Minibinder mutations against a Fur family transcriptional regulator from Thermoproteota

The target is a Fur family transcriptional regulator from Thermoproteota; the sequence may be one domain of it.

Target sequence: MVAASGNVEERLVRLITELRRQGLRVTAQRLTIARIVFENIKDHPSFMEILEKVRQVMPSVSPSTVYNNLQLLEKLGLIKSFDVAGETRYDDTNPHINVVCLDNGKVLDIDHNATSIMDELVKMLGGDKRVYEVVVYAYCGKRGEASGPG

Starting binder, the first parent sequence: SPRRIQRIDIDIELAGDSEAIPIVVRRQLRRVARNLGIKIDMEHDGNRVHVTVEAPEDMDADEIEEAVRDVAEHHAEIVARLDREAARARGLQ

The two are predicted to dock like this:
């Protein structure tokens, strides 16, 4: 039972390591919330989606508690966040650029060459601008739409 | 019946002096307000920031203050780091 659990477990080990390096306590609450986040991170969950999942395990948890745990994970560099249509979504920190598909609501990731694309954007801006965040909005469509008759 | 509202006043002294800092912090505090379903207003004078929060009384005020302070300080530090990197690229350091 190693494949999916192992990836989540590796992220939990990283969290424990970072908490200790920062002199922060390793608590059951932090580990429980983080596990739920890491189990779902590839789906780009929203804050409310994470809160709902955490409440299945910790029914009385406050939104503030969950939010502070997410903020901690982001400060430690274990997740990142971005806005989609006024909604905060969460993502892993692998080097990639998020693409928001306006026509179907999906979020795609560009992994290949993301770092070099960011470097080129900085150069095009003159090298003295500070790039805080990059999100691409696109119409993703389906070439030759293979979907069946509807 | 309406829920009772508490007011939380938070004074924060942010590192750095960039004009971008209050802009970025205000944007990030809007995200906090939206995610927690609370009202947040921000005023600033240079690197000093006063945040006013209106939230239901059954929300933990200390947790709300933690969220606000952590977000503001974290994103101010990101801006300050970006400024230092830009200054080094121009040979100012």
């Amino acid at each position: 039972m190693v494949a999916a659990s192992g990836n989540v477990e590796e992220r939990l080990v990283r969290l424990i390591t970072e908490l200790r390096r920062q002199g922060l306590r390793v608590t059951a609450q932090r580990l429980t919330i983080a596990r739920i986040v890491f189990e779902n991170i590839k789906d780009h969950p929203s804050f409310m989606e994470i809160l709902e999942k955490v409440r299945q395990v910790m029914p009385s948890v406050s939104p503030s508690t969950v939010y502070n745990n997410l903020q901690l994970l982001e400060k430690l560099g274990l997740i990142k966040s971005f806005d989609v249509a006024g909604e905060t979504r969460y993502d892993d920190t692998n080097p990639h650029i998020n693409v928001v598909c306006l026509d179907n609501g999906k979020v795609l990731d560009i992994d290949h060459n993301a770092t070099s694309i960011m470097d080129e954007l900085v150069k095009m801006l003159g090298g003295d601008k500070r790039v805080y965040e990059v999100v691409v909005y696109a119409y993703c469509g389906k070439r030759g739409e293979a979907s069946g008759p509807g | 019946s309406p829920r009772r509202i508490q007011r939380i006043d938070i004074d924060i002294e942010l590192a750095g002096d960039s004009e971008a800092i209050p802009i970025v912090v205000r944007r990030q505090l809007r995200r906090v307000a939206r995610n927690l379903g609370i009202k947040i207003d921000m005023e600033h004078d240079g690197n000093r920031v006063h945040v006013t929060v209106e939230a239901p009384e059954d929300m933990d005020a200390d947790e709300i203050e933690e969220a606000v302070r952590d977000v503001a300080e974290h994103h101010a530090e990101i801006v300050a780091r970006l400024d230092r990197e830009a200054a080094r690229a121009r040979g100012l350091q």

Everything below, structures and rankings alike, is the output of a computer model and has not been tested at the bench.

1. Design 1 combines three mutations in the binder: arginine 27 to lysine, glutamine 28 to histidine and aspartate 45 to glutamate. In the parent sequence, Arg27 on the first helix forms a salt bridge with target Glu133, and Gln28 beside it hydrogen-bonds to target Tyr132. Asp45 lies on a strand, away from the target. The set is predicted to be tolerated, ranking level with the parent sequence, which stays in place. Lys27 keeps the salt bridge, and His28 keeps the hydrogen bond while also packing against Tyr132. Binder Asp70 loses its salt bridge with target Lys75. The likely reason for the even result is that charge and polarity are preserved where the helix meets the target.

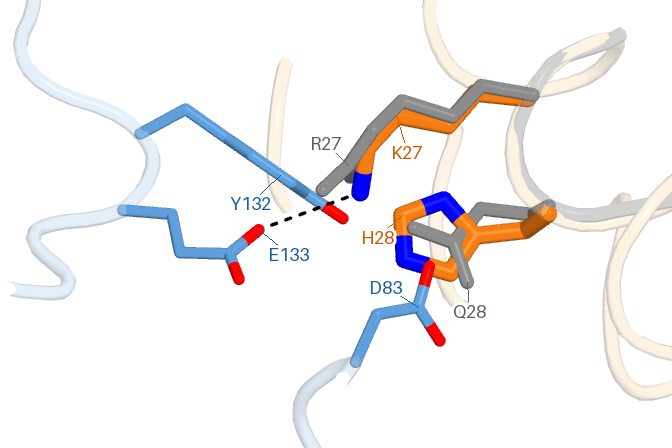
Arginine 27 to lysine and glutamine 28 to histidine, with the old side chains gray, the new ones orange and target residues Asp83, Tyr132 and Glu133 blue. These views use one predicted model apiece and draw its polar contacts as dashes; the discussion ignores those that don't recur across predictions.

2. Design 2 changes isoleucine 21 to valine, near the start of the binder's first helix. Ile21 has no steady contact with the target. The mutation comes out plainly ahead in the prediction and becomes the new parent sequence. Val21 does not touch the target either. Elsewhere, binder Glu85 now packs against target Arg130 and Arg90 against Asp128, while Arg31 loses its packing on Phe82 and Ala86 its packing on Arg130. These small exchanges do not clearly explain the gain.

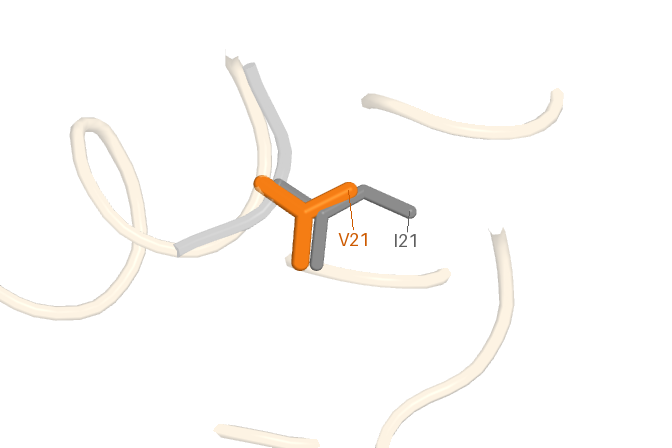
Isoleucine 21 to valine, with no target residue close enough to be drawn.

3. Design 3 changes asparagine 35 to phenylalanine. Asn35 sits on the first helix, packed against target Phe47 and Tyr67 and hydrogen-bonded to Thr88. The mutation is predicted to be highly damaging, and the parent sequence is kept. The model no longer places the binder on the target with any confidence, so no new contacts can be read. Phenylalanine is larger than asparagine and cannot hydrogen-bond through its side chain; either difference could be responsible.

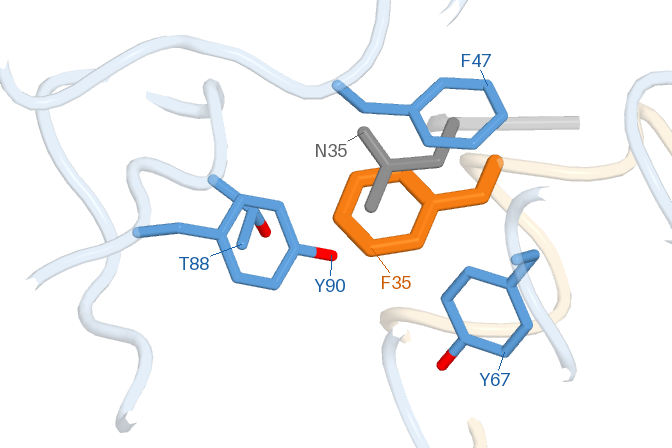
Asparagine 35 to phenylalanine, near target residues Phe47, Tyr67, Thr88 and Tyr90.

4. Design 4 changes the same residue, asparagine 35 to tyrosine. The parent contacts at stake are again the packing on target Phe47 and Tyr67 and the hydrogen bond to Thr88. This design ranks far lower than the parent sequence, which carries on unchanged. Once more the binder's placement is too uncertain to interpret. Tyrosine has a hydroxyl group that can hydrogen-bond, so restoring that ability is not enough here; the extra bulk shared by both aromatic residues is the simpler explanation.

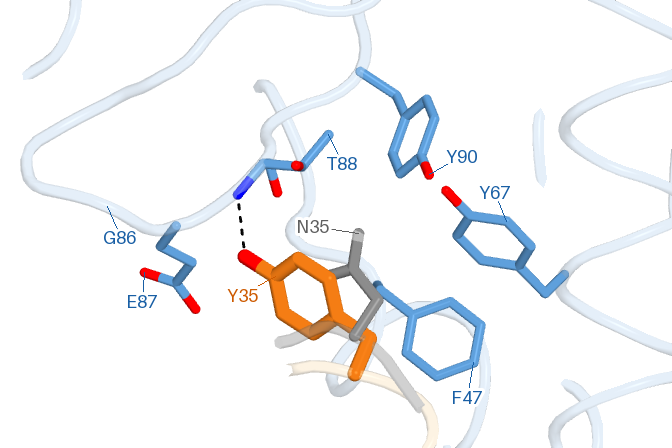
Asparagine 35 to tyrosine, near target residues Phe47, Tyr67, Gly86, Glu87, Thr88 and Tyr90.

5. Design 5 changes alanine 86 to glutamine, late in the binder's second helix. Ala86 makes only marginal contact with target Asp128 and Arg130. By the score the mutation is inferior, though not drastically so, and it is not carried forward. Gln86 stays at the edge of Asp128 and gains nothing firm. Nearby, binder Leu82 stops packing on Arg130 and Arg90 stops packing on Asp128. Perhaps the larger side chain disturbs its neighbors without earning a contact of its own.

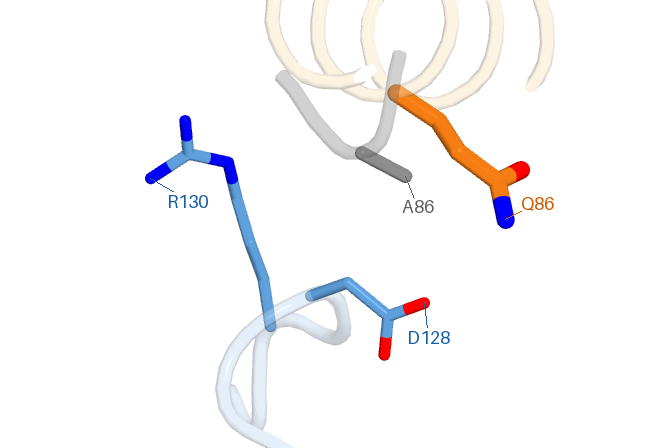
Alanine 86 to glutamine, near target residues Asp128 and Arg130.

6. Design 6 changes histidine 74 to tyrosine, in the middle of the binder's second helix. His74 packs against target Lys75. The mutation is predicted to be strongly advantageous, and the design becomes the parent sequence. Tyr74 packs against both Glu74 and Lys75 of the target. On the binder's other contacts, Leu36 now also packs on target Ser64, and Glu63 hydrogen-bonds to it. A larger aromatic ring probably covers more of the target helix than histidine does.

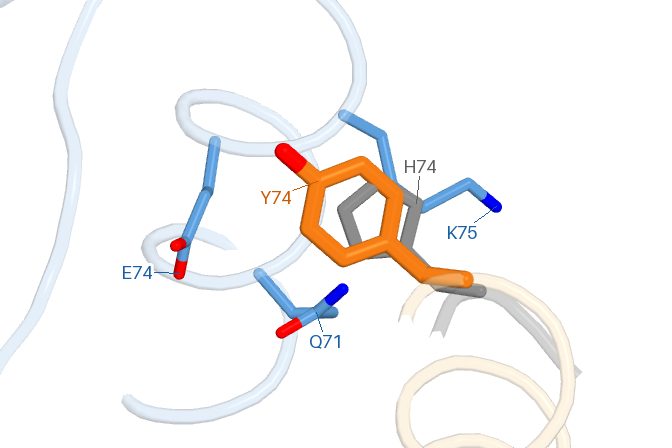
Histidine 74 to tyrosine, near target residues Gln71, Glu74 and Lys75.

7. Design 7 changes alanine 33 to glycine, on the first helix. Ala33 makes no steady contact with the target. The mutation makes next to no difference to the ranking, and the parent sequence stays. Gly33 has no target contact either, which fits the flat result: no side chain at the interface has been lost.

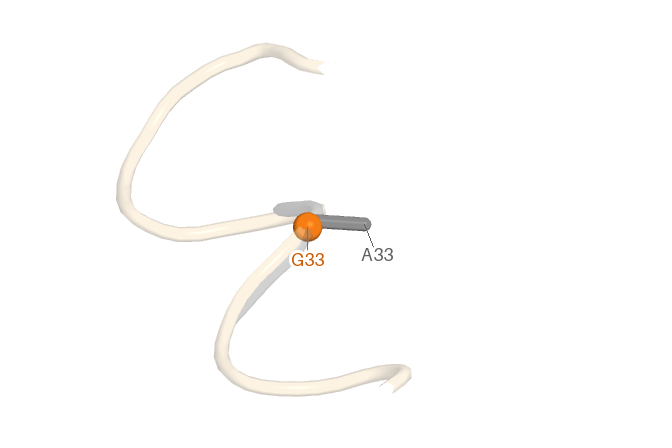
Alanine 33 to glycine, with no target residue close enough to be drawn.

8. Design 8 changes glutamine 28 to leucine. In the current parent sequence, Gln28 only grazes target Tyr132. The design falls far behind in the prediction and is dropped. Leu28 touches Tyr132 just as lightly, so the contacts do not account for so large a drop. One possibility is the loss of polarity, since leucine cannot hydrogen-bond through its side chain, whereas the histidine of Design 1 can.

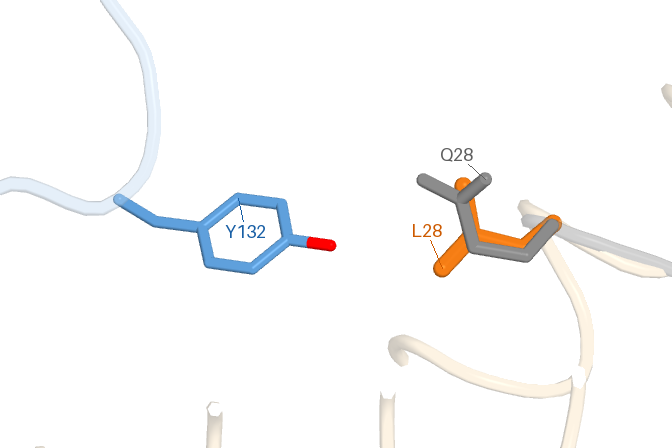
Glutamine 28 to leucine, near target residue Tyr132.

9. Design 9 changes arginine 31 to isoleucine. Arg31, on the first helix, hydrogen-bonds to target Ser81, packs on Phe82 and Asp83, and forms a salt bridge with Asp83. Its replacement is predicted to be severely damaging, so the parent sequence holds. Ile31 retains only packing on Asp83, and farther away binder Glu85 and Arg90 lose their packing on Arg130 and Asp128. Isoleucine has no charge to pair with Asp83, which is the likely core of the problem.

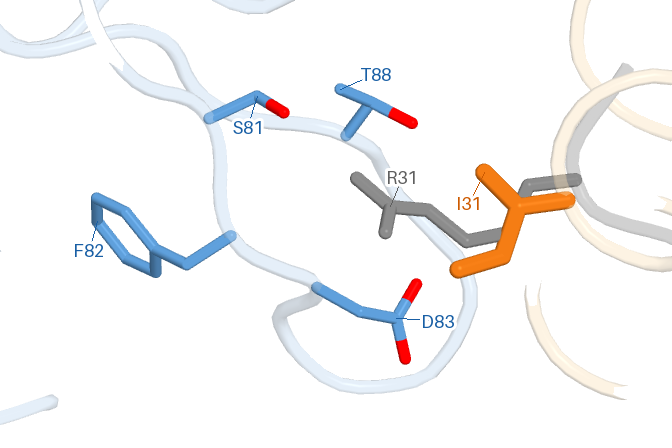
Arginine 31 to isoleucine, near target residues Ser81, Phe82, Asp83 and Thr88.

10. Design 10 brings together aspartate 70 to glutamate, valine 71 to leucine and leucine 82 to tryptophan, all on the second helix. Asp70 packs on target Lys75 and forms a salt bridge with it, Val71 packs on Gln71, and Leu82 packs on Arg130 and Tyr132. The combination ranks far below the parent sequence and is not kept. The model finds no reliable placement for the binder. All three replacements are larger than the originals, so crowding is plausible, but the design cannot show which one matters.

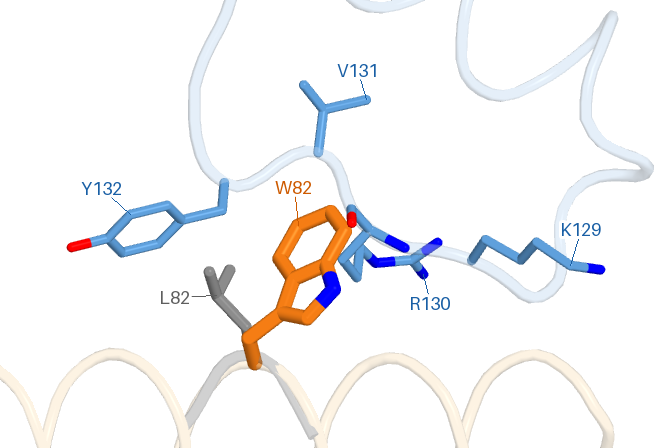
Leucine 82 to tryptophan, laid onto the earlier design's pose, near target residues Lys129, Arg130, Val131 and Tyr132.

11. Design 11 joins arginine 27 to glutamate, asparagine 35 to glutamine and valine 79 to isoleucine. Arg27 holds its salt bridge with target Glu133, Asn35 packs on Phe47 and Tyr67 and hydrogen-bonds to Thr88, and Val79 lightly touches Tyr132. By the score this design is far inferior, and the parent sequence remains. No trustworthy pose emerges. Glu27 would put a negative charge where Arg27 meets Glu133, a likely source of repulsion, but the share of each mutation is unknown.

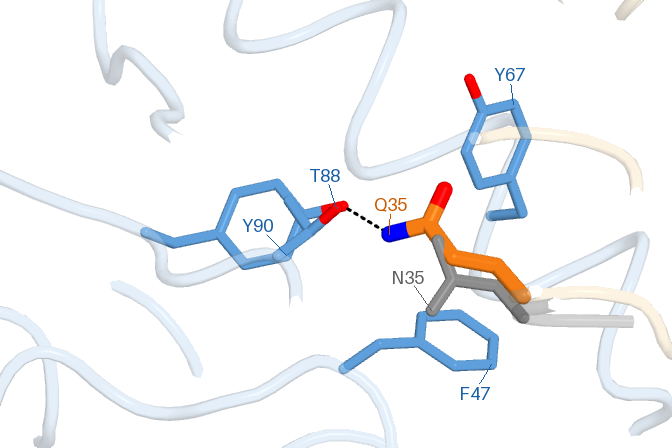
Asparagine 35 to glutamine, near target residues Phe47, Tyr67, Thr88 and Tyr90.

12. Design 12 carries arginine 34 to lysine, valine 71 to tyrosine and alanine 86 to glycine. The side chain of Arg34 forms a salt bridge with target Asp83, packs on Gly86 and hydrogen-bonds to that glycine's backbone. Val71 packs on target Gln71, and Ala86 is marginal near Asp128 and Arg130. The set trails the parent sequence by a wide margin and goes no further. Lys34 keeps its contacts with Gly86 but not the salt bridge; Tyr71 still packs on Gln71, and Gly86 of the binder barely meets Arg130. Both Ser64 contacts, from Leu36 and Glu63, disappear, as does Glu85's packing on Arg130. The lost salt bridge may contribute, but the mutations are not separated.

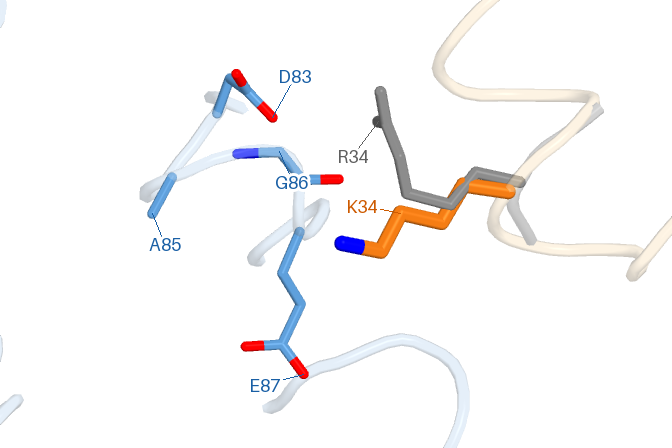
Arginine 34 to lysine, near target residues Asp83, Ala85, Gly86 and Glu87.

13. Design 13 combines arginine 31 to lysine, leucine 36 to valine and glutamate 66 to methionine. Arg31 contacts target Ser81, Phe82 and Asp83 as described above; Leu36 packs on Pro63, Ser64 and Tyr67; Glu66, on the second helix, packs on Asn68. The outcome is a steep fall in the ranking, and the parent sequence is retained. The binder's position becomes too uncertain to read. Lys31 keeps the positive charge, while Val36 offers less nonpolar surface and Met66 gives up a charge, so the smaller or altered side chains may matter, in proportions that remain unknown.

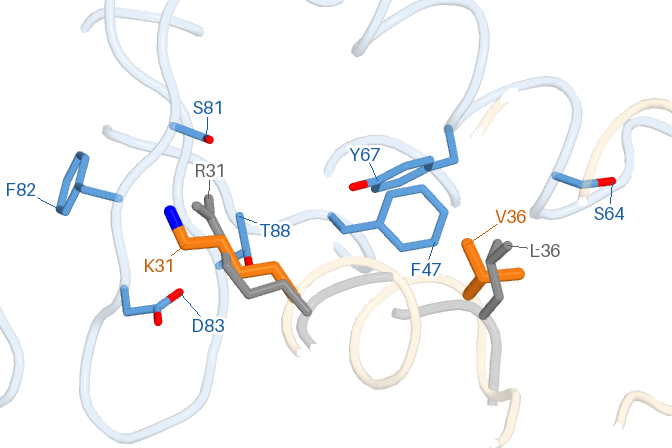
Arginine 31 to lysine and leucine 36 to valine, near target residues Phe47, Ser64, Tyr67, Ser81, Phe82, Asp83 and Thr88.

14. Design 14 changes alanine 67 to threonine. Ala67, on the second helix, packs on target Tyr67, and its backbone hydrogen-bonds to Asn68. This single mutation is predicted to be very damaging and is not adopted. Thr67 still packs on Tyr67 and reaches Asn68 with its side chain, but the backbone hydrogen bonds to Asn68 from residue 67 and from Glu63 are gone. The added size probably disturbs a close approach that the small alanine allows.

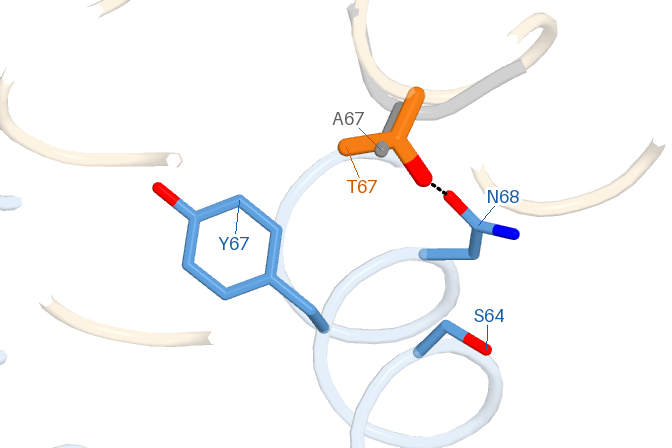
Alanine 67 to threonine, near target residues Ser64, Tyr67 and Asn68.

15. Design 15 unites valine 32 to serine, leucine 82 to glutamate and glutamate 85 to glutamine. Val32 packs on target Tyr67, Leu82 on Arg130 and Tyr132, and Glu85 on Arg130. Together they rank far lower than the parent sequence, which stays. Ser32 packs on Tyr67 and adds a hydrogen bond to it, Glu82 keeps only Arg130, and Gln85 has no steady contact. Binder Asp83 gains a salt bridge with Arg130 and Tyr74 a hydrogen bond to the backbone of Glu74, but Asp70 loses its salt bridge with Lys75, and both Ser64 contacts vanish. Less nonpolar surface at 32 and 82 is a reasonable suspect, though not an isolated one.

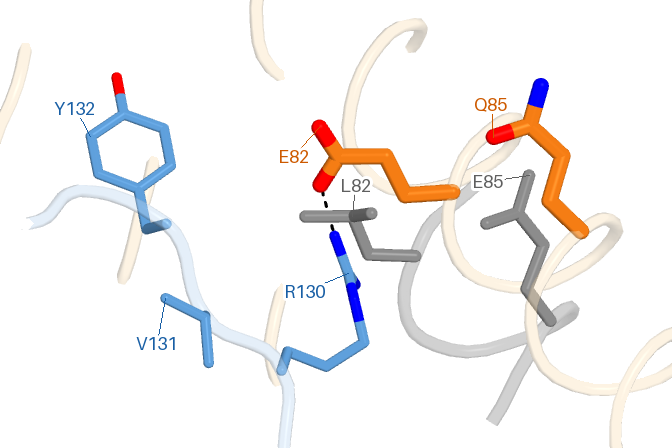
Leucine 82 to glutamate and glutamate 85 to glutamine, near target residues Arg130, Val131 and Tyr132.

16. Design 16 carries arginine 27 to lysine, aspartate 70 to leucine and valine 79 to leucine. Arg27 and Asp70 form salt bridges with target Glu133 and Lys75, and Val79 lightly touches Tyr132. The design comes out far behind in the prediction, leaving the parent sequence in place. The binder settles in a different pose, in which none of the three new residues has a steady target contact. Leu70 cannot pair with Lys75, which may help to unseat the original pose, but the combination leaves this open.

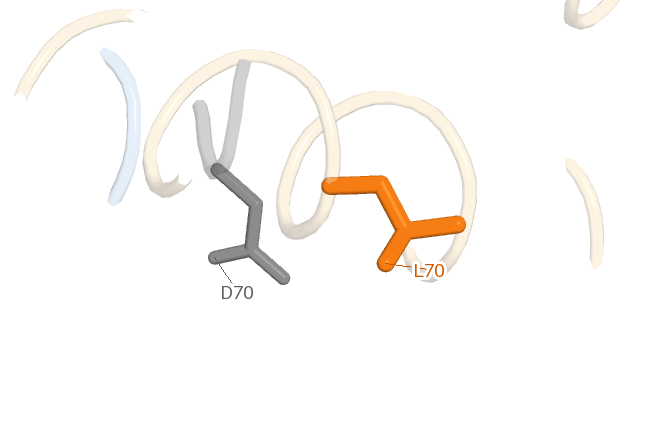
Aspartate 70 to leucine, with the old binder laid onto the new pose and no target residue close enough to be drawn.

17. Design 17 tests arginine 27 to lysine alone. Arg27 forms its salt bridge with target Glu133. The mutation is predicted to be tolerated, with a ranking about equal to that of the parent sequence, which is kept. Lys27 forms the same salt bridge, as expected from its matching charge. Lysine 27 by itself therefore does not account for the failure of Design 16, which must involve the other two mutations or their combination.

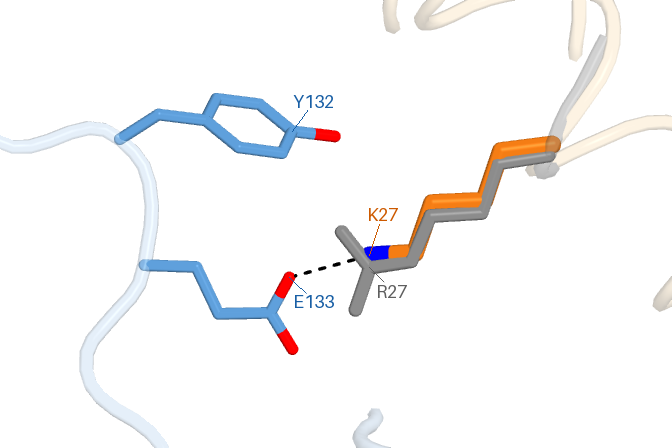
Arginine 27 to lysine, near target residues Tyr132 and Glu133.

18. Design 18 combines proline 22 to methionine, valine 71 to serine and aspartate 83 to glutamate. Pro22, on the first helix, and Asp83, on the second, have no steady target contact; Val71 packs on target Gln71. The trio is superior by the score, by a plain margin, and becomes the parent sequence. Ser71 barely meets Gln71, and Met22 and Glu83 remain clear of the target. Around them, the backbone of Ala67 gains a hydrogen bond to Gln71, Arg34 gains one to Thr88, and Arg31 exchanges packing on Asp83 for packing on Thr88. His75 loses its hydrogen bond to Tyr132. The smaller Ser71 may ease the approach to Gln71, but the gain belongs to the set.

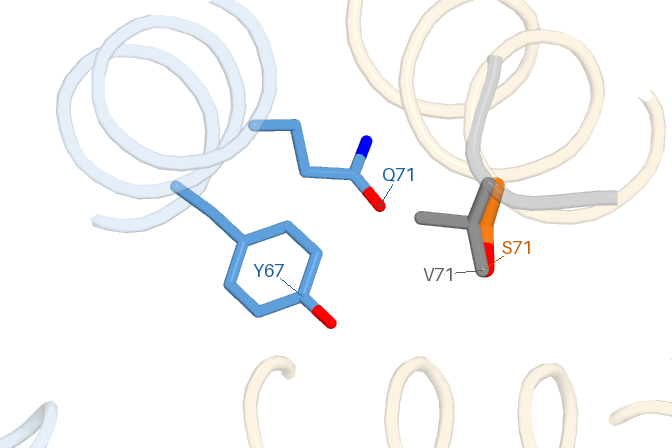
Valine 71 to serine, near target residues Tyr67 and Gln71.

Design 18 is the best overall, and is predicted to be far ahead of the starting binder. It carries valine 21, methionine 22, serine 71, tyrosine 74 and glutamate 83.

Final binder sequence: SPRRIQRIDIDIELAGDSEAVMIVVRRQLRRVARNLGIKIDMEHDGNRVHVTVEAPEDMDADEIEEAVRDSAEYHAEIVARLEREAARARGLQ

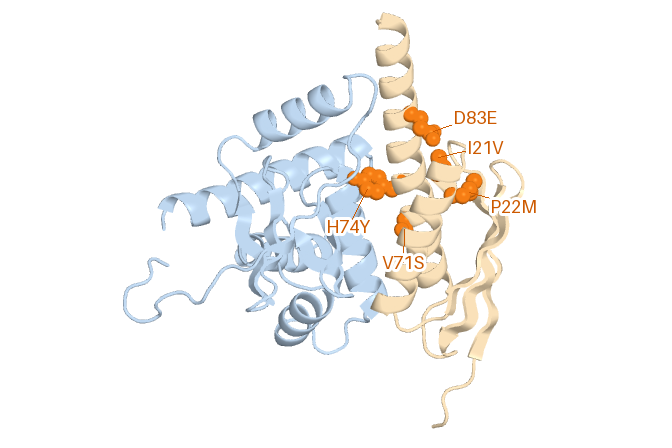
The whole final complex, with the target pale blue, the binder pale orange and the side chains that differ from the start shown as orange spheres.

What this target wants from a binder

The predictions favor two binder helices with distinct jobs. On the first, positions 27, 31 and 34 face acidic target residues. Position 27 needs a positive charge, and lysine serves as well as arginine. Position 31 favors arginine, since isoleucine alone is very damaging; arginine is also the safer choice at 34, where lysine failed only in company. Position 28 should stay polar: leucine is costly, while histidine was tolerated within a set. Position 35 favors asparagine, whose modest size and hydrogen bond to Thr88 suit the space by Phe47 and Tyr67. Both aromatic replacements failed there, and glutamine failed in a combination. Val32 and Leu36 supply nonpolar packing around Tyr67.

On the second helix, position 67 favors the small alanine, close to Tyr67 and Asn68. Position 74 favors tyrosine, which spreads over Glu74 and Lys75. Leu82 packs on Arg130 and Tyr132, and both tryptophan and glutamate there belonged to failed sets. At position 71, serine appears in the best design and larger residues only in failed ones, but never alone. Position 86 is better left small than changed to glutamine.

Overall, the predictions advise against extra bulk at tight positions and against removing charge or polarity that meets a partner on the target. Residues away from the interface deserve attention too: valine 21 brought a predicted gain without touching the target, for reasons the contacts do not reveal.